Fitting a nanobody to an ArsR family regulator

A protein surface that mixes oily side chains with acidic ones poses an awkward problem. A binder has to cover the oily parts without stranding nearby charges, which give up water reluctantly. The site on this target, an ArsR family transcriptional regulator from Actinomycetes, was such a mixture, with helical leucines next to aspartates, glutamates and an exposed loop.

The target sequence: MVEARFDAVIHAPLRLRICGLLRPVDGLDFALLRDSLEVSDATLSKHVKTLTAAGYVTSRKAASTERSDGRRIMWLSLTGPGRLAFDGHVRALREIVGTGS

The starting binder, a nanobody of 122 residues: QVQLQESGGGLVQAGGSLRLSCAASGNNVRILNMGWYRQAPGKERELVAGITIFGSTKYADSVKGRFTISRDNAKNTVYLQMNSLKPEDTAVYYCAVESARRLPSSGRYTYWGQGTQVTVSS

Folding the sequences together gives this model.
Amino acid sequence: MVEARFDAVIHAPLRLRICGLLRPVDGLDFALLRDSLEVSDATLSKHVKTLTAAGYVTSRKAASTERSDGRRIMWLSLTGPGRLAFDGHVRALREIVGTGS
Amino acid sequence: QVQLQESGGGLVQAGGSLRLSCAASGNNVRILNMGWYRQAPGKERELVAGITIFGSTKYADSVKGRFTISRDNAKNTVYLQMNSLKPEDTAVYYCAVESARRLPSSGRYTYWGQGTQVTVSS
Repeated sequence: MVEARFDAVIHAPLRLRICGLLRPVDGLDFALLRDSLEVSDATLSKHVKTLTAAGYVTSRKAASTERSDGRRIMWLSLTGPGRLAFDGHVRALREIVGTGS
Repeated sequence: QVQLQESGGGLVQAGGSLRLSCAASGNNVRILNMGWYRQAPGKERELVAGITIFGSTKYADSVKGRFTISRDNAKNTVYLQMNSLKPEDTAVYYCAVESARRLPSSGRYTYWGQGTQVTVSS
């Protein structure tokens, strides 16, 4: 069980959703994340940059398995520290709202 | 590998209603965005309605105010309530989902249902 630790970087509404979408998977295509969050490229890029600067997210270019045109895509992933920080933040939120210990 | 189970199509008189359902299942995937498309004979497949994992919806102009998309995230099921049906709504309706695999593999995947016929008689 991870220690509860509120994280102000993760707590921003969009960054909380970004981390929540990334947590159970090894990565998401930037465009899929953008479309799921219904934000602009610029808005998503700004928040991803903030998470990357905190050490919580990494990105890489990779070929898409669903694209036939060979264009590379940007994959976003939580880092090990990012996963720990997100889990600690979730626990801190549970303590705030009274649903955990 | 996501499996999609569609139901709810059929024959209905103009002005009537139908409710389509599509349940998504699969190991090691996360279901993100879900939607309904339709294809009438001689026409291209078109988006009818979409819904994000967070509940934001969009609709084709031709169905706004008559159709409602919704989802139950606990069941990974998307619904399309179709009211005030018109003969021009006659088409094969396809469920589509976008998913990501859970750890340890990666990828973005779009999965399509087999389609269910909706026929609206005048």

All structures and outcomes here were computed, and none came from an experiment. Residues are numbered sequentially along each chain, not by an antibody scheme.

In the starting model, the binder's CDR1 and CDR2 loops lay against the target's helices around Leu21 and Ser36, while CDR3 reached the target's Asp26, Leu28, Leu32 and Glu66. A script chose the swaps, and each mutant was built from and compared with the best design so far, the incumbent.

The first mutant was Leu103Tyr, at a CDR3 position that rested against the target's Asp26. Predicted binding was essentially unchanged. The tyrosine only grazed Asp26, suggesting that the leucine's contact had been worth little.

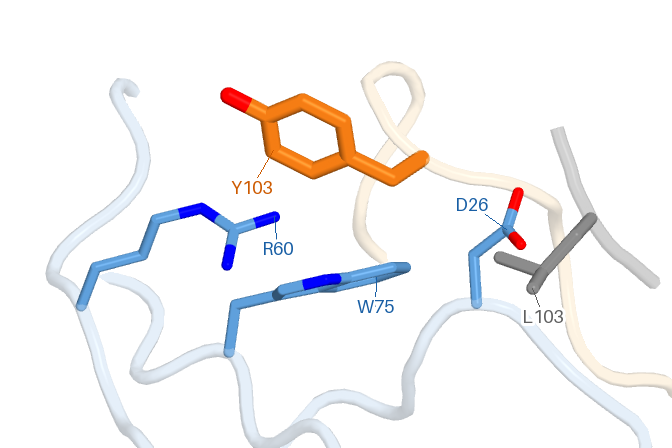
Leu103Tyr near the target's Asp26, Arg60 and Trp75, with the old side chain in gray, the new one in orange and target residues in blue. Only one of the repeated predictions is pictured each time, with dashes for its possible hydrogen bonds; some don't hold up in repeat predictions, and the text doesn't count them.

Ser106Ala changed a CDR3 residue that had no consistent contact with the target. The score stayed about level. The alanine met Trp75 on a target strand, but a lone methyl group probably covered too little of the ring to matter.

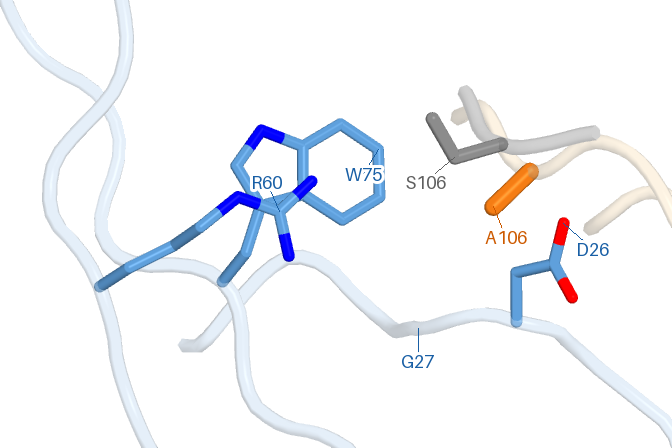
Ser106Ala with the target's Asp26, Gly27, Arg60 and Trp75.

Next door, Gly107Ile put a branched side chain where the binder had only brushed the target's Trp75. The modelled interaction held steady. Isoleucine reached the target's Asp29 and Ile73, so there was room for it, though the added contact brought no evident benefit.

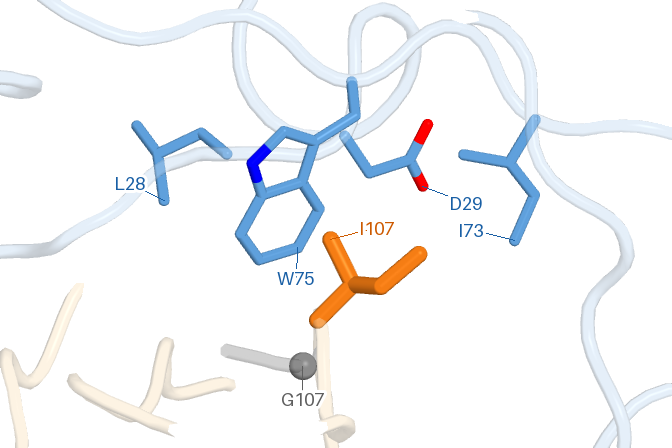
Gly107Ile among the target's Leu28, Asp29, Ile73 and Trp75.

Asn33Tyr + Thr110His altered two loops together. In CDR1, Asn33 had nestled against the target's Ser36 and hydrogen-bonded to it, while in CDR3 the backbone of Thr110 had bonded to the target's Glu66. The pair was predicted to weaken binding, and the mutant could not be placed reliably on the target. A bulky ring may have fitted poorly where the small amide had been, but neither swap was tested alone.

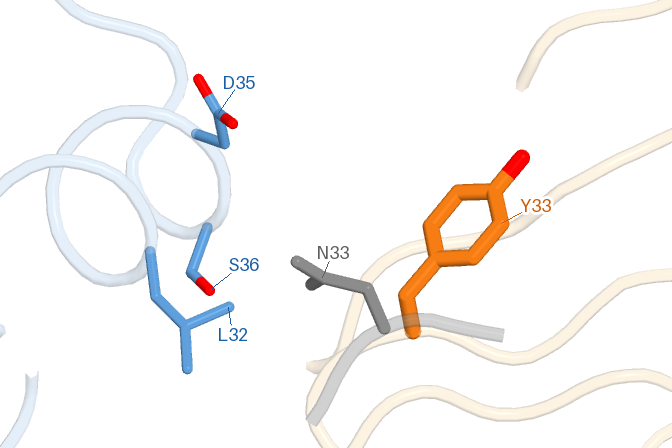
Asn33Tyr beside the target's Leu32, Asp35 and Ser36.

In Arg30Phe + Arg102Lys, the first arginine, in CDR1, had lain across the target's Leu21 and Pro24 and hydrogen-bonded to the backbone of its Gly20. The second, in CDR3, had no lasting partner. The result was a predicted gain, and this mutant became the incumbent. Phe30 gave up the hydrogen bond but covered the target's Val25 as well as Leu21 and Pro24, while Lys102 still made no regular contact. A nonpolar ring on a nonpolar patch is a plausible explanation, although the credit belongs to the pair.

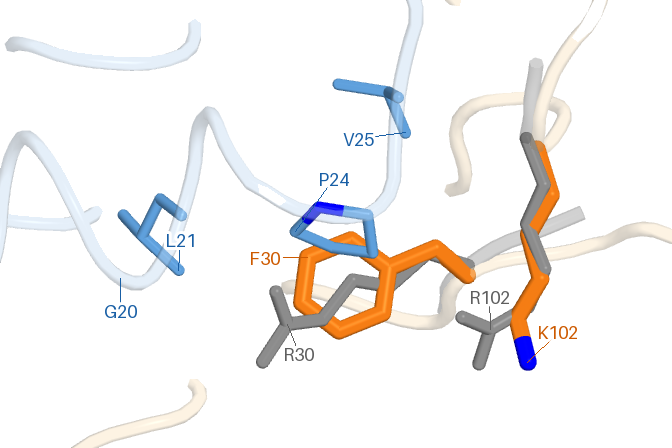
Arg30Phe + Arg102Lys, with the target's Gly20, Leu21, Pro24 and Val25.

Ile53Gly removed a CDR2 side chain that leaned on the target's Leu21. This mutant was far inferior by the score, and no dependable binding pose emerged. Glycine probably left Leu21 less covered, and it may also have loosened the loop carrying the binder's Phe54, which touched the target's Arg17, Leu21 and Leu37.

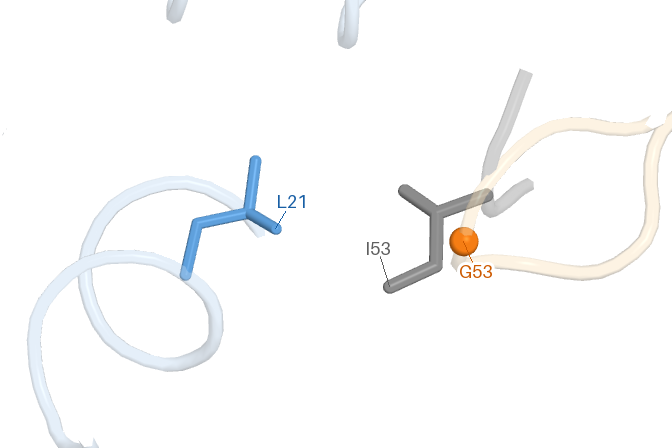
Ile53Gly next to the target's Leu21.

Ser105Arg introduced a long, positive side chain at a CDR3 position with no stable contact. It was computed to be neutral. The arginine found no partner either, so its charge apparently had nothing to act on.

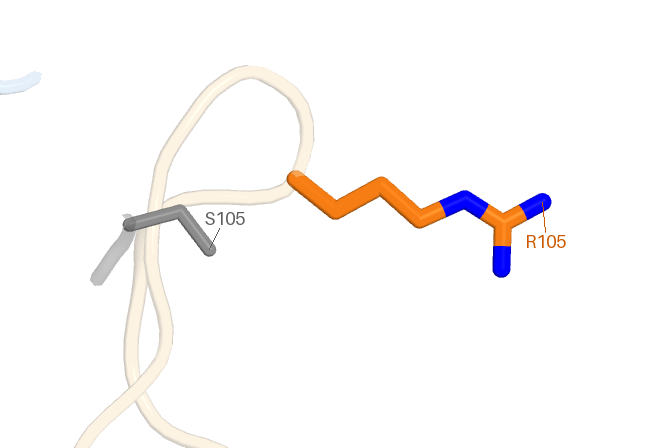
Ser105Arg, with no target residue close enough to be drawn.

Ser56Lys replaced a CDR2 serine that hydrogen-bonded to the target's Glu38. The modelled interaction got weaker. Lysine lay against Glu38 without forming a salt bridge, and the binder's Asn33 lost its close fit against the target's Ser36. The long side chain may have disturbed the neighboring contacts, with no charge pairing to compensate.

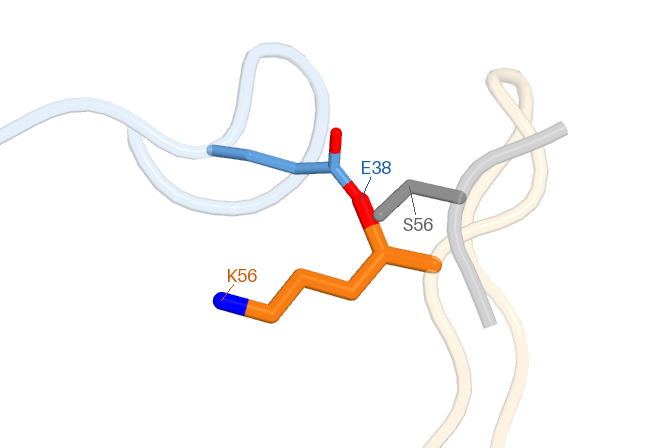
Ser56Lys beside the target's Glu38.

Ser56Ala took the hydroxyl off that same serine, the partner of the target's Glu38. Predicted binding hardly moved. Alanine made only a glancing contact with Glu38, so the hydrogen bond appeared dispensable. That made bulk or charge a likelier cause of the lysine result than the missing bond.

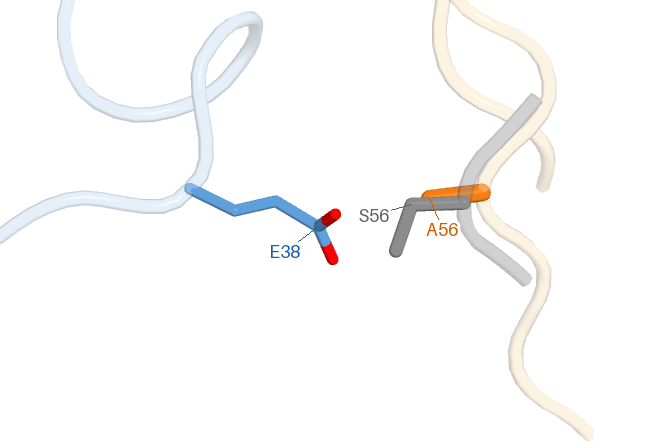
Ser56Ala beside the target's Glu38.

Arg108Lys kept the charge of a CDR3 residue that, in the incumbent, lay on the target's Leu32 and formed a salt bridge with its Asp35. The swap was computed to be unfavorable. Lysine retained the Leu32 contact but lost the bridge. Arginine reaches farther and ends in a broad, flat group that pairs well with carboxylates, which may have suited this spot better.

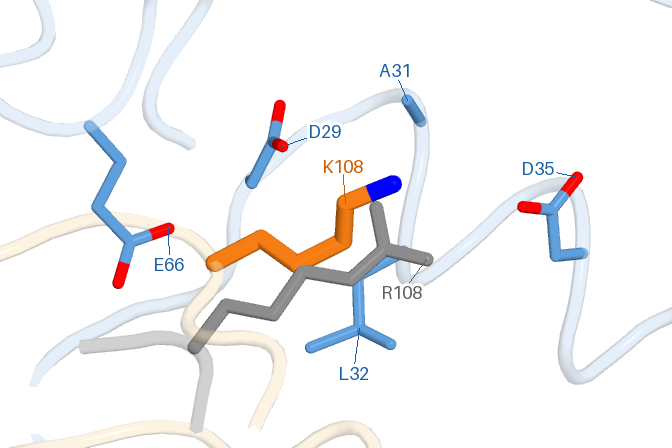
Arg108Lys with the target's Asp29, Ala31, Leu32, Asp35 and Glu66.

Phe30Leu + Ile53Leu changed two binder residues that touched the target's Leu21, with Phe30 also covering its Pro24 and Val25. The mutant roughly tied with the incumbent, which stayed in place. Leu30 kept only Val25, and Leu53 just skimmed Leu21. Elsewhere, the binder's Thr52 met the target's Ser36, and its Leu103 gained a backbone hydrogen bond with the target's Pro24. The binder's Ser56 still touched the target's Glu38 but no longer bonded to it, and the bridge from binder Arg108 to target Asp35 disappeared. Gains may have offset losses, but the tie also cautioned against explaining the Arg108Lys result by that bridge alone.

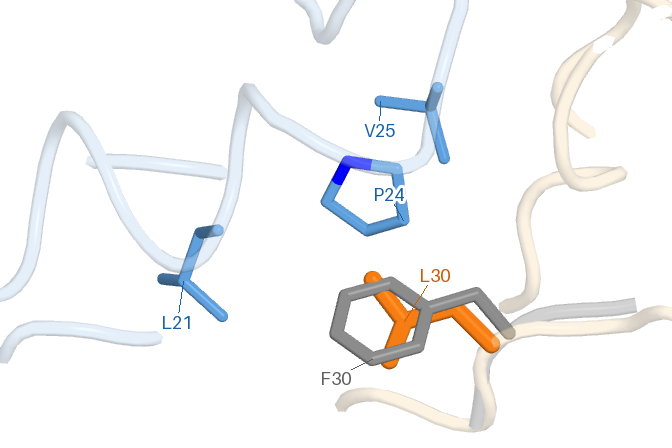
Phe30Leu over the target's Leu21, Pro24 and Val25.

Ser106Pro returned to a CDR3 serine that by now lightly touched the target's Trp75. It was predicted to strengthen binding and was carried forward. Proline settled against the target's Ala62 and Trp75. Nearby, the binder's Lys102 gained a backbone-to-backbone hydrogen bond with the target's Asp26, and its Pro104 came to rest on the same residue. Since alanine had also reached Trp75 without a predicted gain, proline probably added something more, either a broader nonpolar face or a backbone restraint that shaped the loop.

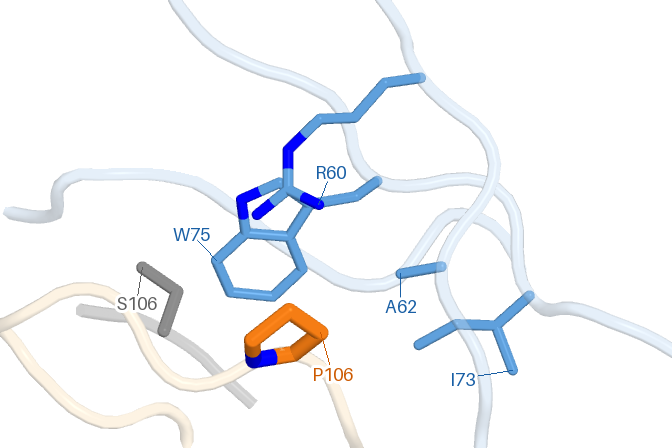
Ser106Pro with the target's Arg60, Ala62, Ile73 and Trp75.

Gly107Arg was made beside the new proline, where the glycine sat at the fringe of the target's Asp29, Ile73 and Trp75. A large predicted loss followed. Arginine formed no salt bridge with Asp29 and scarcely reached Trp75. The binder's Arg108 was no longer close to the like charge of the target's Arg34, which should if anything have helped, so the contacts did not explain the loss. Isoleucine had been tolerated here, though before the proline arrived, so size alone was not clearly the cause.

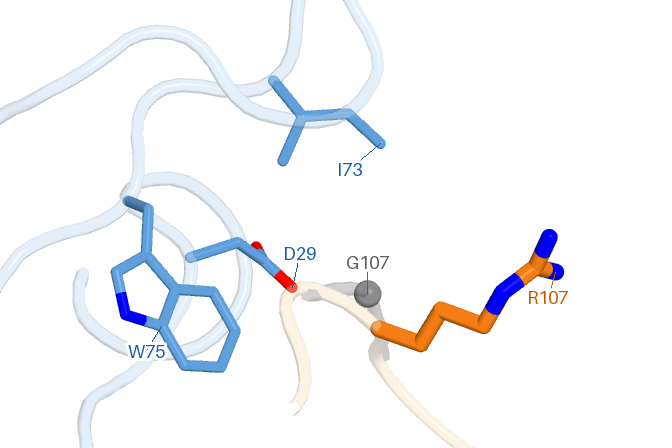
Gly107Arg near the target's Asp29, Ile73 and Trp75.

Phe30Leu was then tried alone, again replacing the ring that spanned the target's Leu21, Pro24 and Val25. It made no real difference to the score, and Phe30 was retained. Leucine held only Val25, and the binder's Leu32 lost touch with the target's Leu28, while the binder's Pro106 and Tyr109 gained hydrogen bonds to the target's Thr65. An aromatic ring thus seemed optional at position 30, perhaps because contacts elsewhere could compensate.

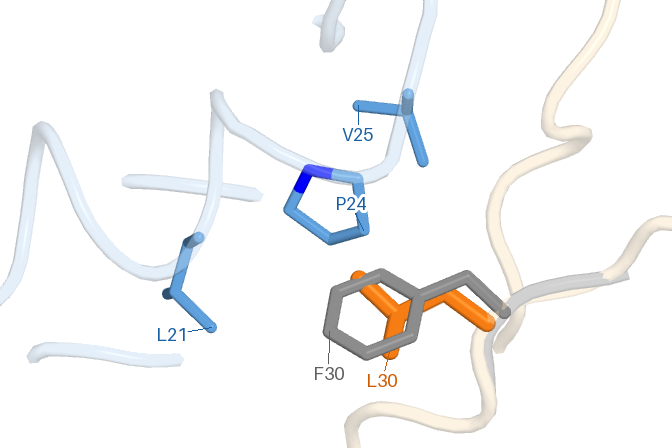
Phe30Leu as a single swap, with the target's Leu21, Pro24 and Val25.

Pro104Gly removed a CDR3 ring that sat against the target's Asp26. The modelled interaction got stronger, making this the new incumbent. Gly104 hydrogen-bonded to Asp26 through its backbone, while the binder's Pro106 let go of the target's Ala62. Glycine has the backbone NH that proline lacks and can adopt many more angles, and either feature could have helped the loop meet the aspartate.

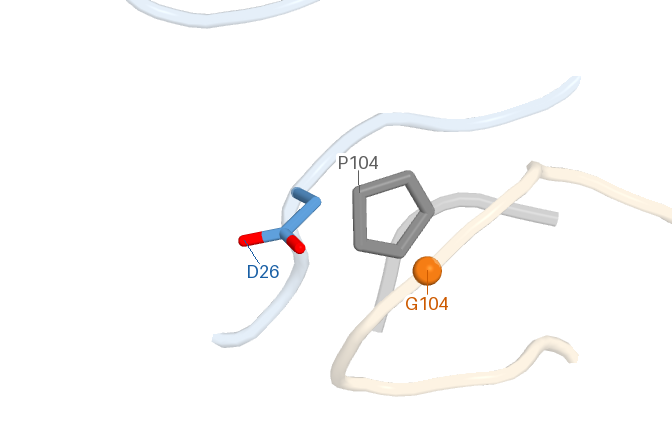
Pro104Gly beside the target's Asp26.

Lys102Trp put a large aromatic group on a CDR3 residue whose only contact was its backbone bond with the target's Asp26. The swap was computed to be strongly unfavorable. That bond survived, and the tryptophan even added contact with the target's Pro24, so the contacts offered no clear reason. The ring may have crowded the loop, or the lost positive charge may have mattered near the acidic residue.

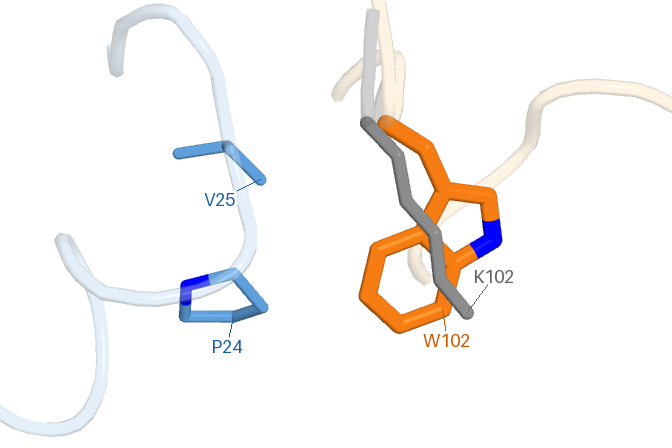
Lys102Trp near the target's Pro24 and Val25.

Phe30Tyr + Pro106Leu changed both the binder's ring on the target's Leu21, Pro24 and Val25 and its proline, which now lay against the target's Gly27, Leu28 and Trp75. Together they were predicted to weaken binding sharply. Tyr30 kept the same partners, while Leu106 held Gly27 and Trp75 but lost Leu28. Releasing the proline's restraint could have been costly, as could placing a hydroxyl on a nonpolar patch, and the two effects could not be separated.

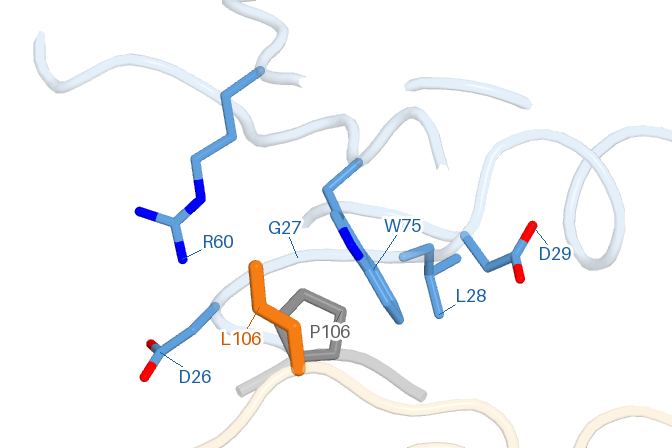
Pro106Leu with the target's Asp26, Gly27, Leu28, Asp29, Arg60 and Trp75.

The best design overall carried Arg30Phe + Arg102Lys + Pro104Gly + Ser106Pro. It was far superior to the start by the score, and its interface was predicted with confidence, even though the early backbone bonds to the target's Glu66 were gone.

Its sequence: QVQLQESGGGLVQAGGSLRLSCAASGNNVFILNMGWYRQAPGKERELVAGITIFGSTKYADSVKGRFTISRDNAKNTVYLQMNSLKPEDTAVYYCAVESARKLGSPGRYTYWGQGTQVTVSS

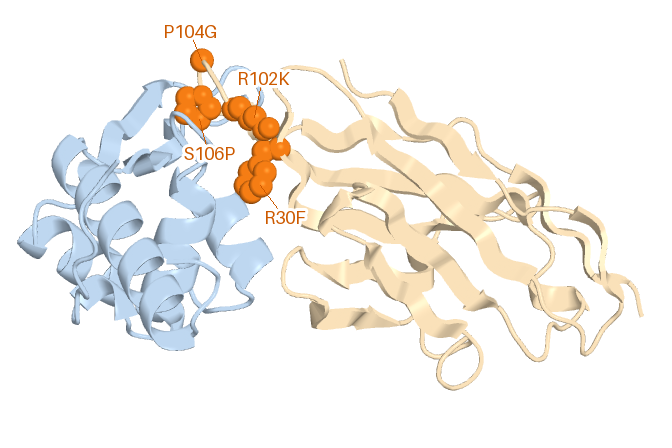
The whole final complex, with the target in pale blue, the binder in pale orange and the side chains that differ from the start as orange spheres.

The predictions favor a binder that covers the target's nonpolar patch at Leu21, Pro24 and Val25. That means phenylalanine or leucine at binder position 30 and a substantial aliphatic side chain at 53, where glycine should be avoided. The binder's Phe54, Leu32 and Thr52 also sat in the final interface but were never varied. Toward the target's Ser36 and Glu38, the models favor small residues: serine or alanine rather than lysine at binder position 56 and, more tentatively, asparagine at 33.

In the binder's CDR3, the predictions favor backbone hydrogen bonds to the target's Asp26, made by lysine at 102 and glycine at 104. They also favor proline at 106 against the target's Gly27, Leu28 and Trp75, and arginine over lysine at 108, by the target's Leu32 and Asp35. Binder positions 103 and 105 tolerated the swaps tried, whereas tryptophan at 102 and arginine at 107 are best avoided. Acidic as this site is, adding positive charge to the binder never produced a predicted gain.